The target is a protein from Sphingosinicellaceae that contains a histidine phosphotransferase ChpT C-terminal domain. Its binding site is a largely helical surface, with hydrophobic side chains at the centre and polar ones around the edges. All structures and outcomes here were predicted by computation, and none came from an assay.

Target sequence: MTDTTQFLVRWLCHDLATPIASVMTASELLDDDTPDPEINELIMAGARRLSARLRLVRLALGAADSAMSSAALGKLVREGLPDARVDWQFAGDAADGMAPLVAGCAMLTADLNRLRGLTVTNLGVQADGDCTWPDSVAAVFAGAPPSCNRSAVAAMLMAAGARTGKTISCDSSGLHWQ

Starting minibinder, 63 residues: MEEFLRFLKKFDRFLEDAENSDLSEEEAEERKERIIERMDEFLEVYDEYAEEVGEGNFVEFYN

The predicted pose of the binder on its target:
């Protein structure tokens, strides 16, 4: 299967389109003749959310420094997942390679299950609620090649896990690495 | 603000084009790296603008 990167590019475009559109829509309310600080604040709030999402996605892709403190990683994850309450219980500095794995697993779990709450530990991401995994995603964690955008993200995480000696599994409680 | 929004508009168009393209695996890898470069550029522009707004303080922005 050689379509993994093509699926991942499609996913990136979809993932970034919504927060970008939010900022652009807010910007259409600007009136050059009558500055409105509430509209400017709306644009900046959208930009802040977009910035936080870009940082999270960049890290999950392995395109950022992966060695970081627990606090820095927790901030990145919380800010990139603004609709979820993140109970951050990841102890100690993230060793080289762990931050992409942790960031990506938190992102995938929250997004696919539309979670309002999750707990991140040194062993995985625990959902505040039951997780239902698309068959294509679960198949990738079981060793199958990706077949769609979302399963390409799972394949990316499998590769991140492999680089740090971790195996990823999914179940009704969340996403775990060991 | 105006430079930031202009950049974002170009980024949005780039993503639309990237999504709608039929790419080989090699082209897709190059496109992924270009998206990451655009993300990095946006974050640079955003950080500069956010610093300017913070230095101009929220009082002026919200008044």
């Amino acid at each position: 299967m050689t379509d993994t990167t093509q699926f991942l590019v499609r996913w990136l475009c979809h993932d970034l389109a919504t927060p970008i559109a939010s900022v652009m829509t807010a910007s259409e309310l600007l009136d050059d003749d009558t500055p409105d600080p509430e509209i400017n604040e709306l644009i900046m709030a959208g930009a802040r959310r977009l910035s936080a999402r870009l940082r999270l996605v960049r890290l999950a892709l392995g395109a950022a420094d992966s060695a970081m403190s627990s606090a820095a990683l927790g901030k990145l994850v919380r800010e990139g997942l603004p609709d979820a309450r993140v109970d951050w219980q990841f102890a100690g500095d993230a060793a080289d390679g762990m931050a992409p794995l942790v960031a990506g697993c938190a992102m995938l779990t929250a997004d696919l299950n539309r979670l309002r709450g999750l707990t991140v530990t040194n062993l995985g991401v625990q959902a505040d609620g039951d997780c239902t995994w698309p068959d294509s995603v679960a198949a990738v964690f079981a060793g199958a090649p990706p077949s769609c955008n979302r399963s390409a993200v799972a394949a990316m995480l499998m590769a991140a896990g492999a680089r740090t000696g971790k195996t990823i599994s999914c179940d009704s409680s969340g996403l775990h690495w060991q | 603000m105006e430079e930031f929004l202009r950049f974002l508009k170009k980024f949005d168009r780039f993503l639309e084009d990237a999504e709608n393209s039929d790419l080989s695996e090699e082209e897709a890898e190059e496109r992924k790296e270009r998206i990451i470069e655009r993300m990095d550029e946006f974050l640079e522009v955003y950080d500069e603008y956010a610093e300017e707004v913070g230095e101009g303080n929220f009082v002026e922005f919200y008044n």

The binder laid two helices against this site. Each design was made from, and compared with, the best one so far, called the parent. Mutations always refer to the binder.

## Design 1: L8Q/A28F

Binder L8, in the first helix, packed against target I20, V23 and M24, while A28, in the second, met target T5 and Q6. With L8Q/A28F, the modelled interface deteriorated sharply, and no reliable pose emerged. Burying a polar amide or crowding in a ring could each have been responsible.

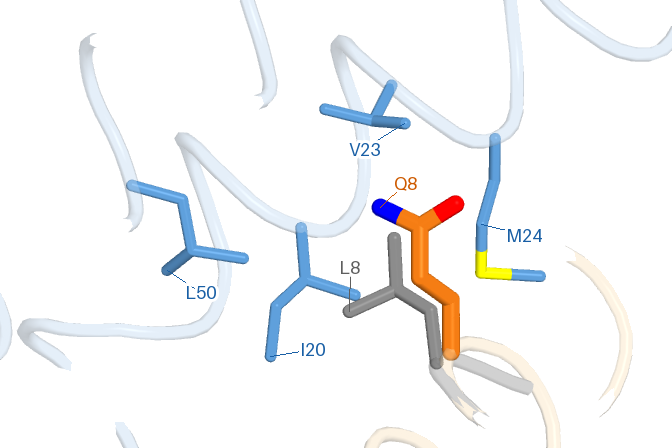
L8Q beside target I20, V23, M24 and L50, with the old side chain gray, the new one orange and target residues blue. Each close-up shows one of several predicted models, with close polar atoms joined by dashes; a bond that most other predictions lack is treated as absent in the text.

## Design 2: A28T

A28T alone enlarged the small side chain facing target T5 and Q6. The design scored level with the parent and was not kept. Threonine added a contact with target V9, but binder E25 lost its hydrogen bond to target T5, perhaps offsetting the gain.

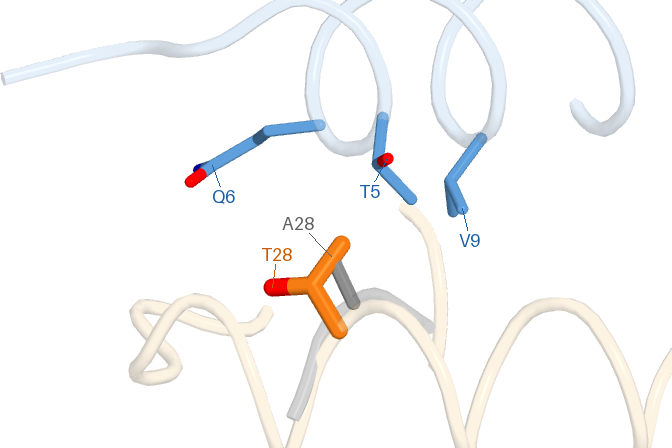
A28T with target T5, Q6 and V9.

## Design 3: L5F/E29R

Binder L5 rested on target S27, and E29 hydrogen-bonded to target T5. L5F/E29R was predicted to diminish binding. The phenylalanine reached further, to target L30 and I43, but binder M1 lost I43 and the arginine only grazed T5. Either mutation may have carried the cost.

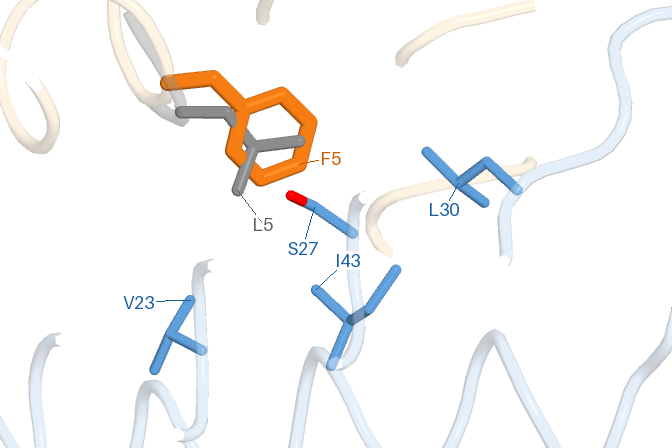
L5F with target V23, S27, L30 and I43.

## Design 4: F11V

F11V replaced a first-helix ring that lay against target I20. By the model, this design was far less likely to bind. Valine scarcely reached I20, suggesting that a hydrophobic side chain here also needed enough bulk to fill the space.

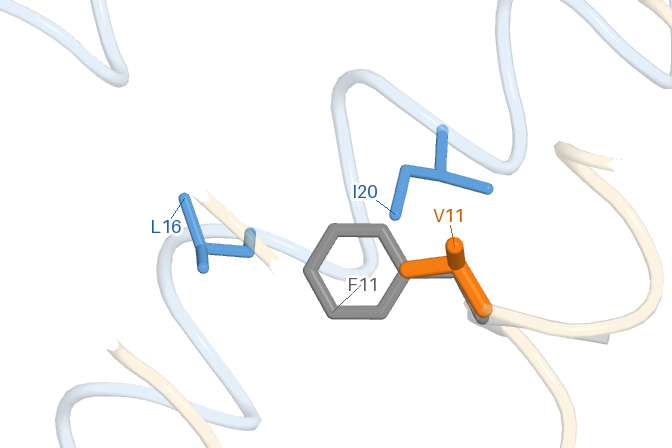
F11V with target L16 and I20.

## Design 5: E25S

Binder E25, early in the second helix, hydrogen-bonded to target T5 while sitting near the like charge of target D3. E25S scored far below the parent and gave no trustworthy pose. Whatever repulsion it relieved, serine was probably too short to replace glutamate's polar contacts.

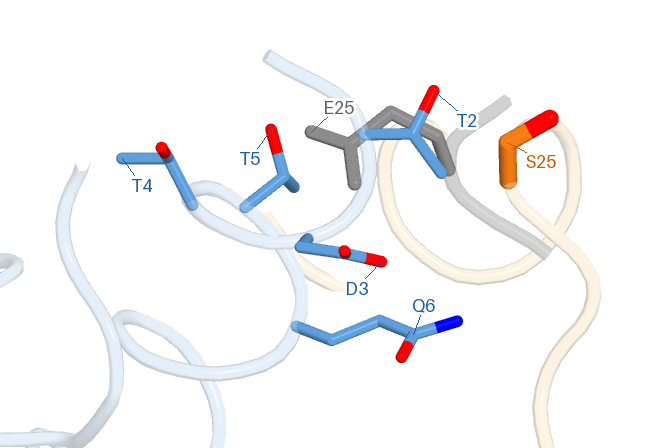
E25S with target T2, D3, T4, T5 and Q6.

## Design 6: L8R/F42W

L8R/F42W changed the leucine on target I20, V23 and M24, together with the second-helix ring on target L50, S51 and L54. The modelled interface deteriorated. Tryptophan hydrogen-bonded to S51, but arginine retained only M24, and binder M1, L5 and K9 lost contacts. A charge on the hydrophobic patch may have loosened the first helix, though neither mutation was tested alone.

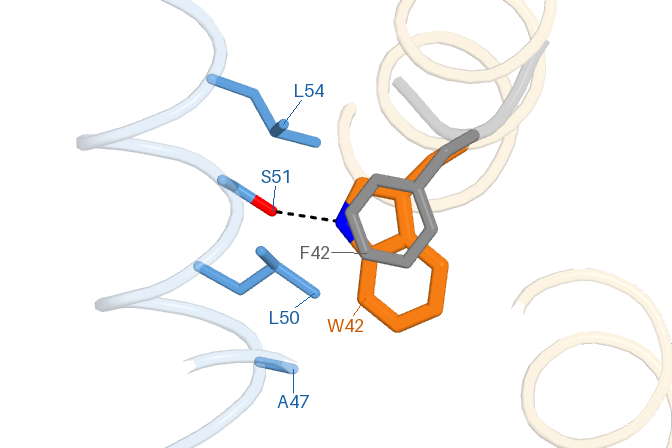
F42W with target A47, L50, S51 and L54.

## Design 7: L8Y

L8Y put an aromatic ring where leucine met target I20, V23 and M24. It was predicted to diminish binding. Tyrosine kept all three contacts and added target A47 and L50, so the contacts did not explain the decline. Its bulk or hydroxyl may have fitted this hydrophobic patch poorly.

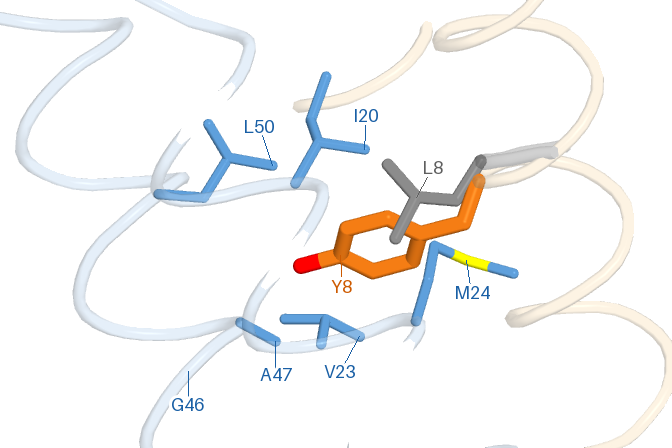
L8Y with target I20, V23, M24, G46, A47 and L50.

## Design 8: E25T

E25T substituted a branched alcohol for the glutamate bonded to target T5. The design was much less likely to bind, by the model, and had no dependable pose. Two short, neutral replacements had now behaved alike, implying that glutamate's reach or carboxylate mattered.

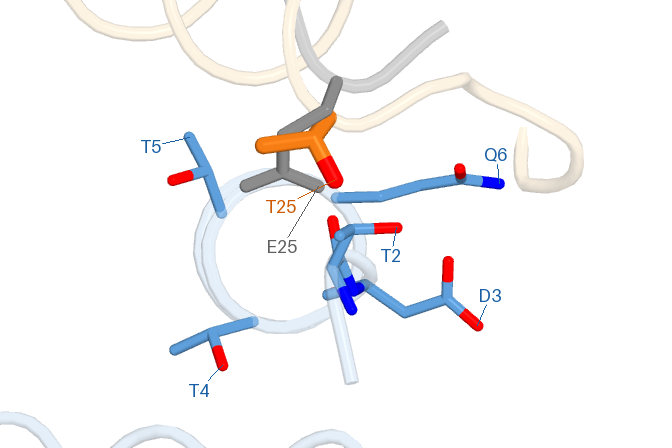
E25T, laid onto the parent's pose, with target T2, D3, T4, T5 and Q6.

## Design 9: K32D

Binder K32, in the second helix, only brushed target L8, V9 and L12. K32D scored far below the parent, with no convincing pose. Lysine can lay its carbon chain beside such residues while keeping its charge in water, whereas aspartate probably held a charge too close to them.

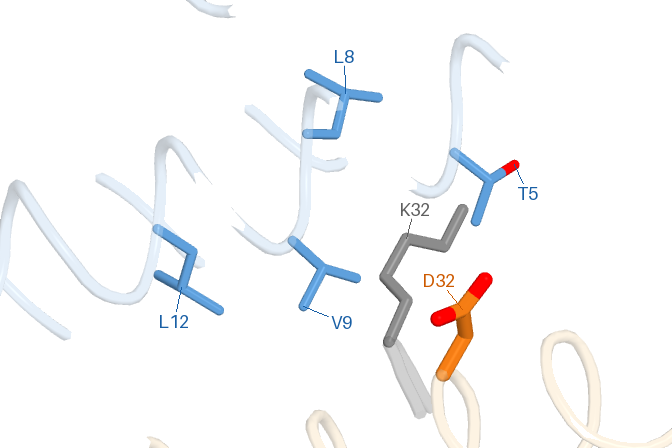
K32D with target T5, L8, V9 and L12.

## Design 10: E29S

E29S shortened the other binder glutamate that packed against and hydrogen-bonded to target T5. The modelled interface deteriorated. Serine made only marginal contact with T5, as arginine had earlier, suggesting that glutamate fitted this edge better.

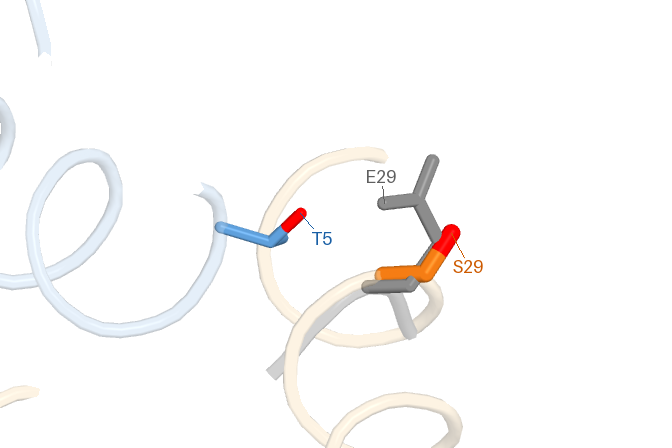
E29S with target T5.

## Design 11: M39W

Binder M39, midway along the second helix, nestled among target L16, L54, V57 and R58. M39W was predicted to diminish binding greatly. Tryptophan additionally touched target L12 and L61, but binder I35 lost its packing on target L12, and D40 its packing on R58. The rigid ring probably displaced neighbours that flexible methionine had accommodated.

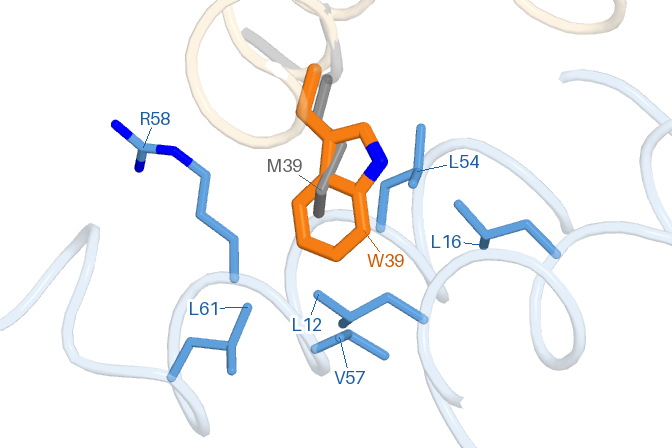
M39W with target L12, L16, L54, V57, R58 and L61.

## Design 12: D12V

Binder D12, in the first helix, lay against target I20. With D12V the modelled interface improved, and this design became the parent. Valine touched the same residue, so the likely gain was chemical: a hydrocarbon now covered the isoleucine, sparing a carboxylate the cost of shedding water.

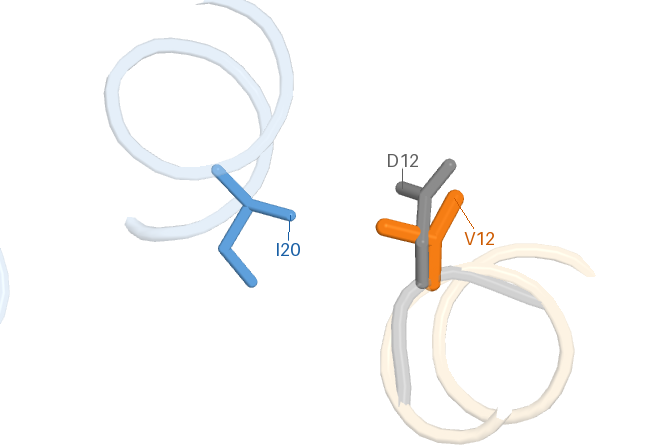
D12V with target I20.

## Design 13: F11K

F11K exchanged the ring on target I20 for a flexible, charged chain. The design scored below its new parent. Lysine made no lasting target contact, binder L15 lost target L16, and E25 lost packing and a backbone hydrogen bond at target T5. As with valine, removing the ring apparently left the interface poorly supported.

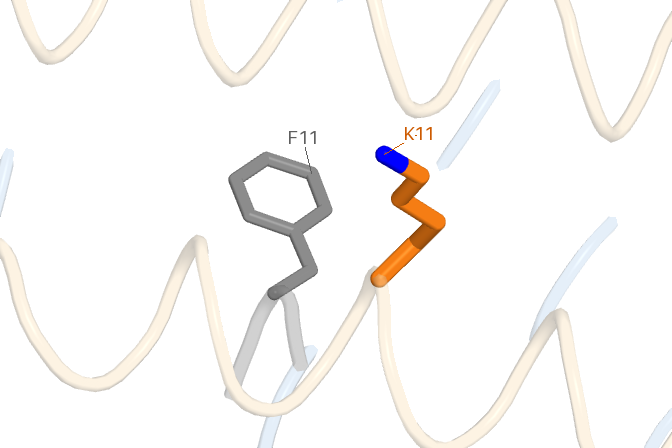
F11K, with the old binder laid onto the new pose and no target residue near enough to draw.

## Design 14: V12L/F58M

Binder V12 touched target I20, while F58 had no persistent target contact. V12L/F58M was predicted to boost binding, and both mutations were carried forward. Leucine spanned target A17, I20 and A21, and binder L8 gained target L50, although binder F61 lost target K75. M58 stayed off the interface. Broader hydrophobic coverage was a plausible cause, but the two mutations were never separated.

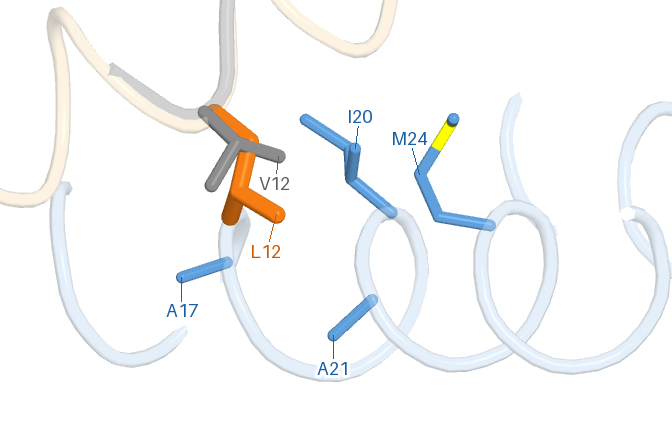
V12L with target A17, I20, A21 and M24.

## Design 15: D22T

Binder D22, in the loop between the helices, formed a salt bridge with target R10. D22T left predicted binding essentially unchanged, and the parent was retained. Threonine gave up the bridge and merely skimmed target Q6. Ion pairs at an interface's rim often contribute little, because water competes for both charges.

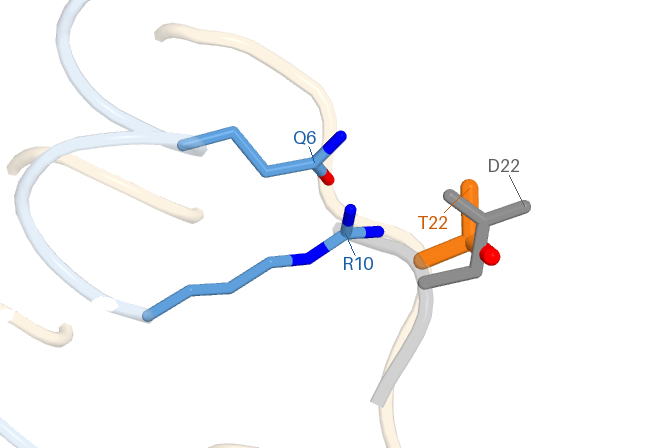
D22T with target Q6 and R10.

## Design 16: L43F

Binder L43, in the second helix, packed against target S51, L54 and R55. L43F scored above the parent and replaced it. The ring met L54, R55 and R58, while binder Y46 gained target M44 and Y49 gained target A47. A flat aromatic face probably suited the long arginine side chains and helped seat the helix.

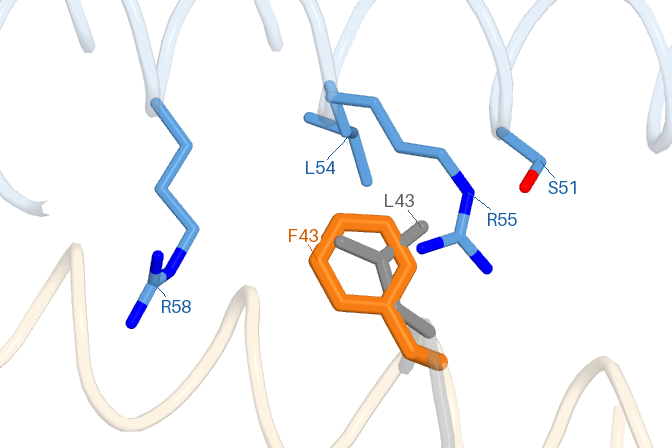
L43F with target S51, L54, R55 and R58.

## Design 17: K32L

K32L placed a hydrophobic residue where lysine skirted target L8, V9 and L12. The design was about as likely to bind, by the model, and was not adopted. Leucine's contacts remained faint, binder I36 lost target L61, and E29 lost its hydrogen bond to target T5. Apparently neither that bond nor lysine's positive charge was essential.

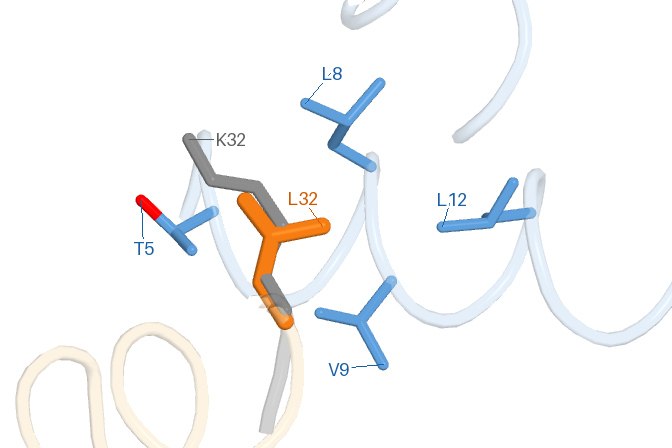
K32L with target T5, L8, V9 and L12.

## Design 18: Y46F

Y46F removed the hydroxyl from a second-helix ring lying on target M44, A47, R48 and S51. The modelled interface held steady, and the parent stayed. Phenylalanine preserved all four contacts, although binder Y49 lost A47, so the hydroxyl seemed dispensable.

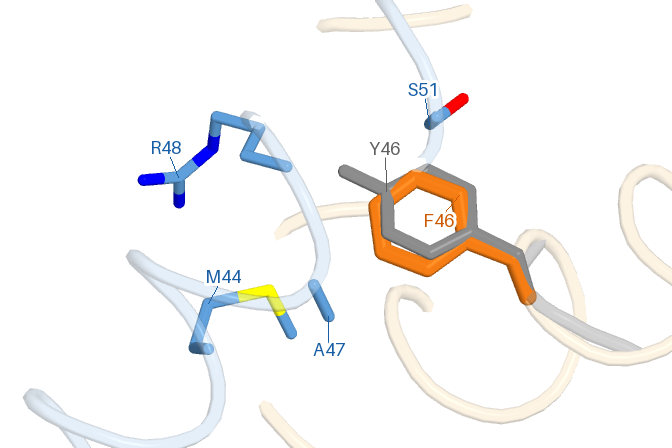
Y46F with target M44, A47, R48 and S51.

## The final design

Design 16 was the best overall, carrying D12L/L43F/F58M relative to the start. It scored far above the starting binder, and its interface was predicted with confidence.

Final sequence: MEEFLRFLKKFLRFLEDAENSDLSEEEAEERKERIIERMDEFFEVYDEYAEEVGEGNMVEFYN

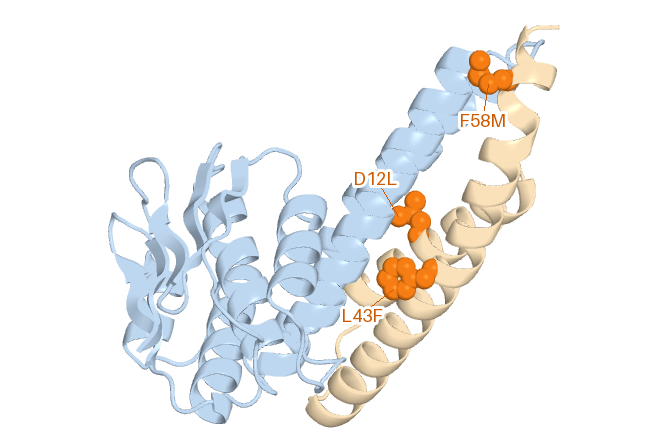
The final complex, with the target pale blue, the binder pale orange and side chains that differ from the start as orange spheres.

## What the target wants

The predictions favored well-fitted hydrophobic side chains around target I20: leucine at binder position 8, phenylalanine at 11, and valine or leucine rather than aspartate at 12. Along the second helix, they favored flexible methionine at 39, against target L16, L54 and V57, and phenylalanine at 43, against target L54, R55 and R58. Either tyrosine or phenylalanine served at 46.

At the polar edge around target T5, the model preferred glutamate at binder positions 25 and 29. In the final design, E25 hydrogen-bonded to the backbone of target T4, T5 and Q6, which may explain its sensitivity. The salt bridge from binder D22 appeared optional.

The changes to avoid, by these predictions, were short alcohols at 25 or 29, aspartate at 32, valine or lysine at 11, and large rings at 8 or 39, which touched more of the target yet diminished predicted binding.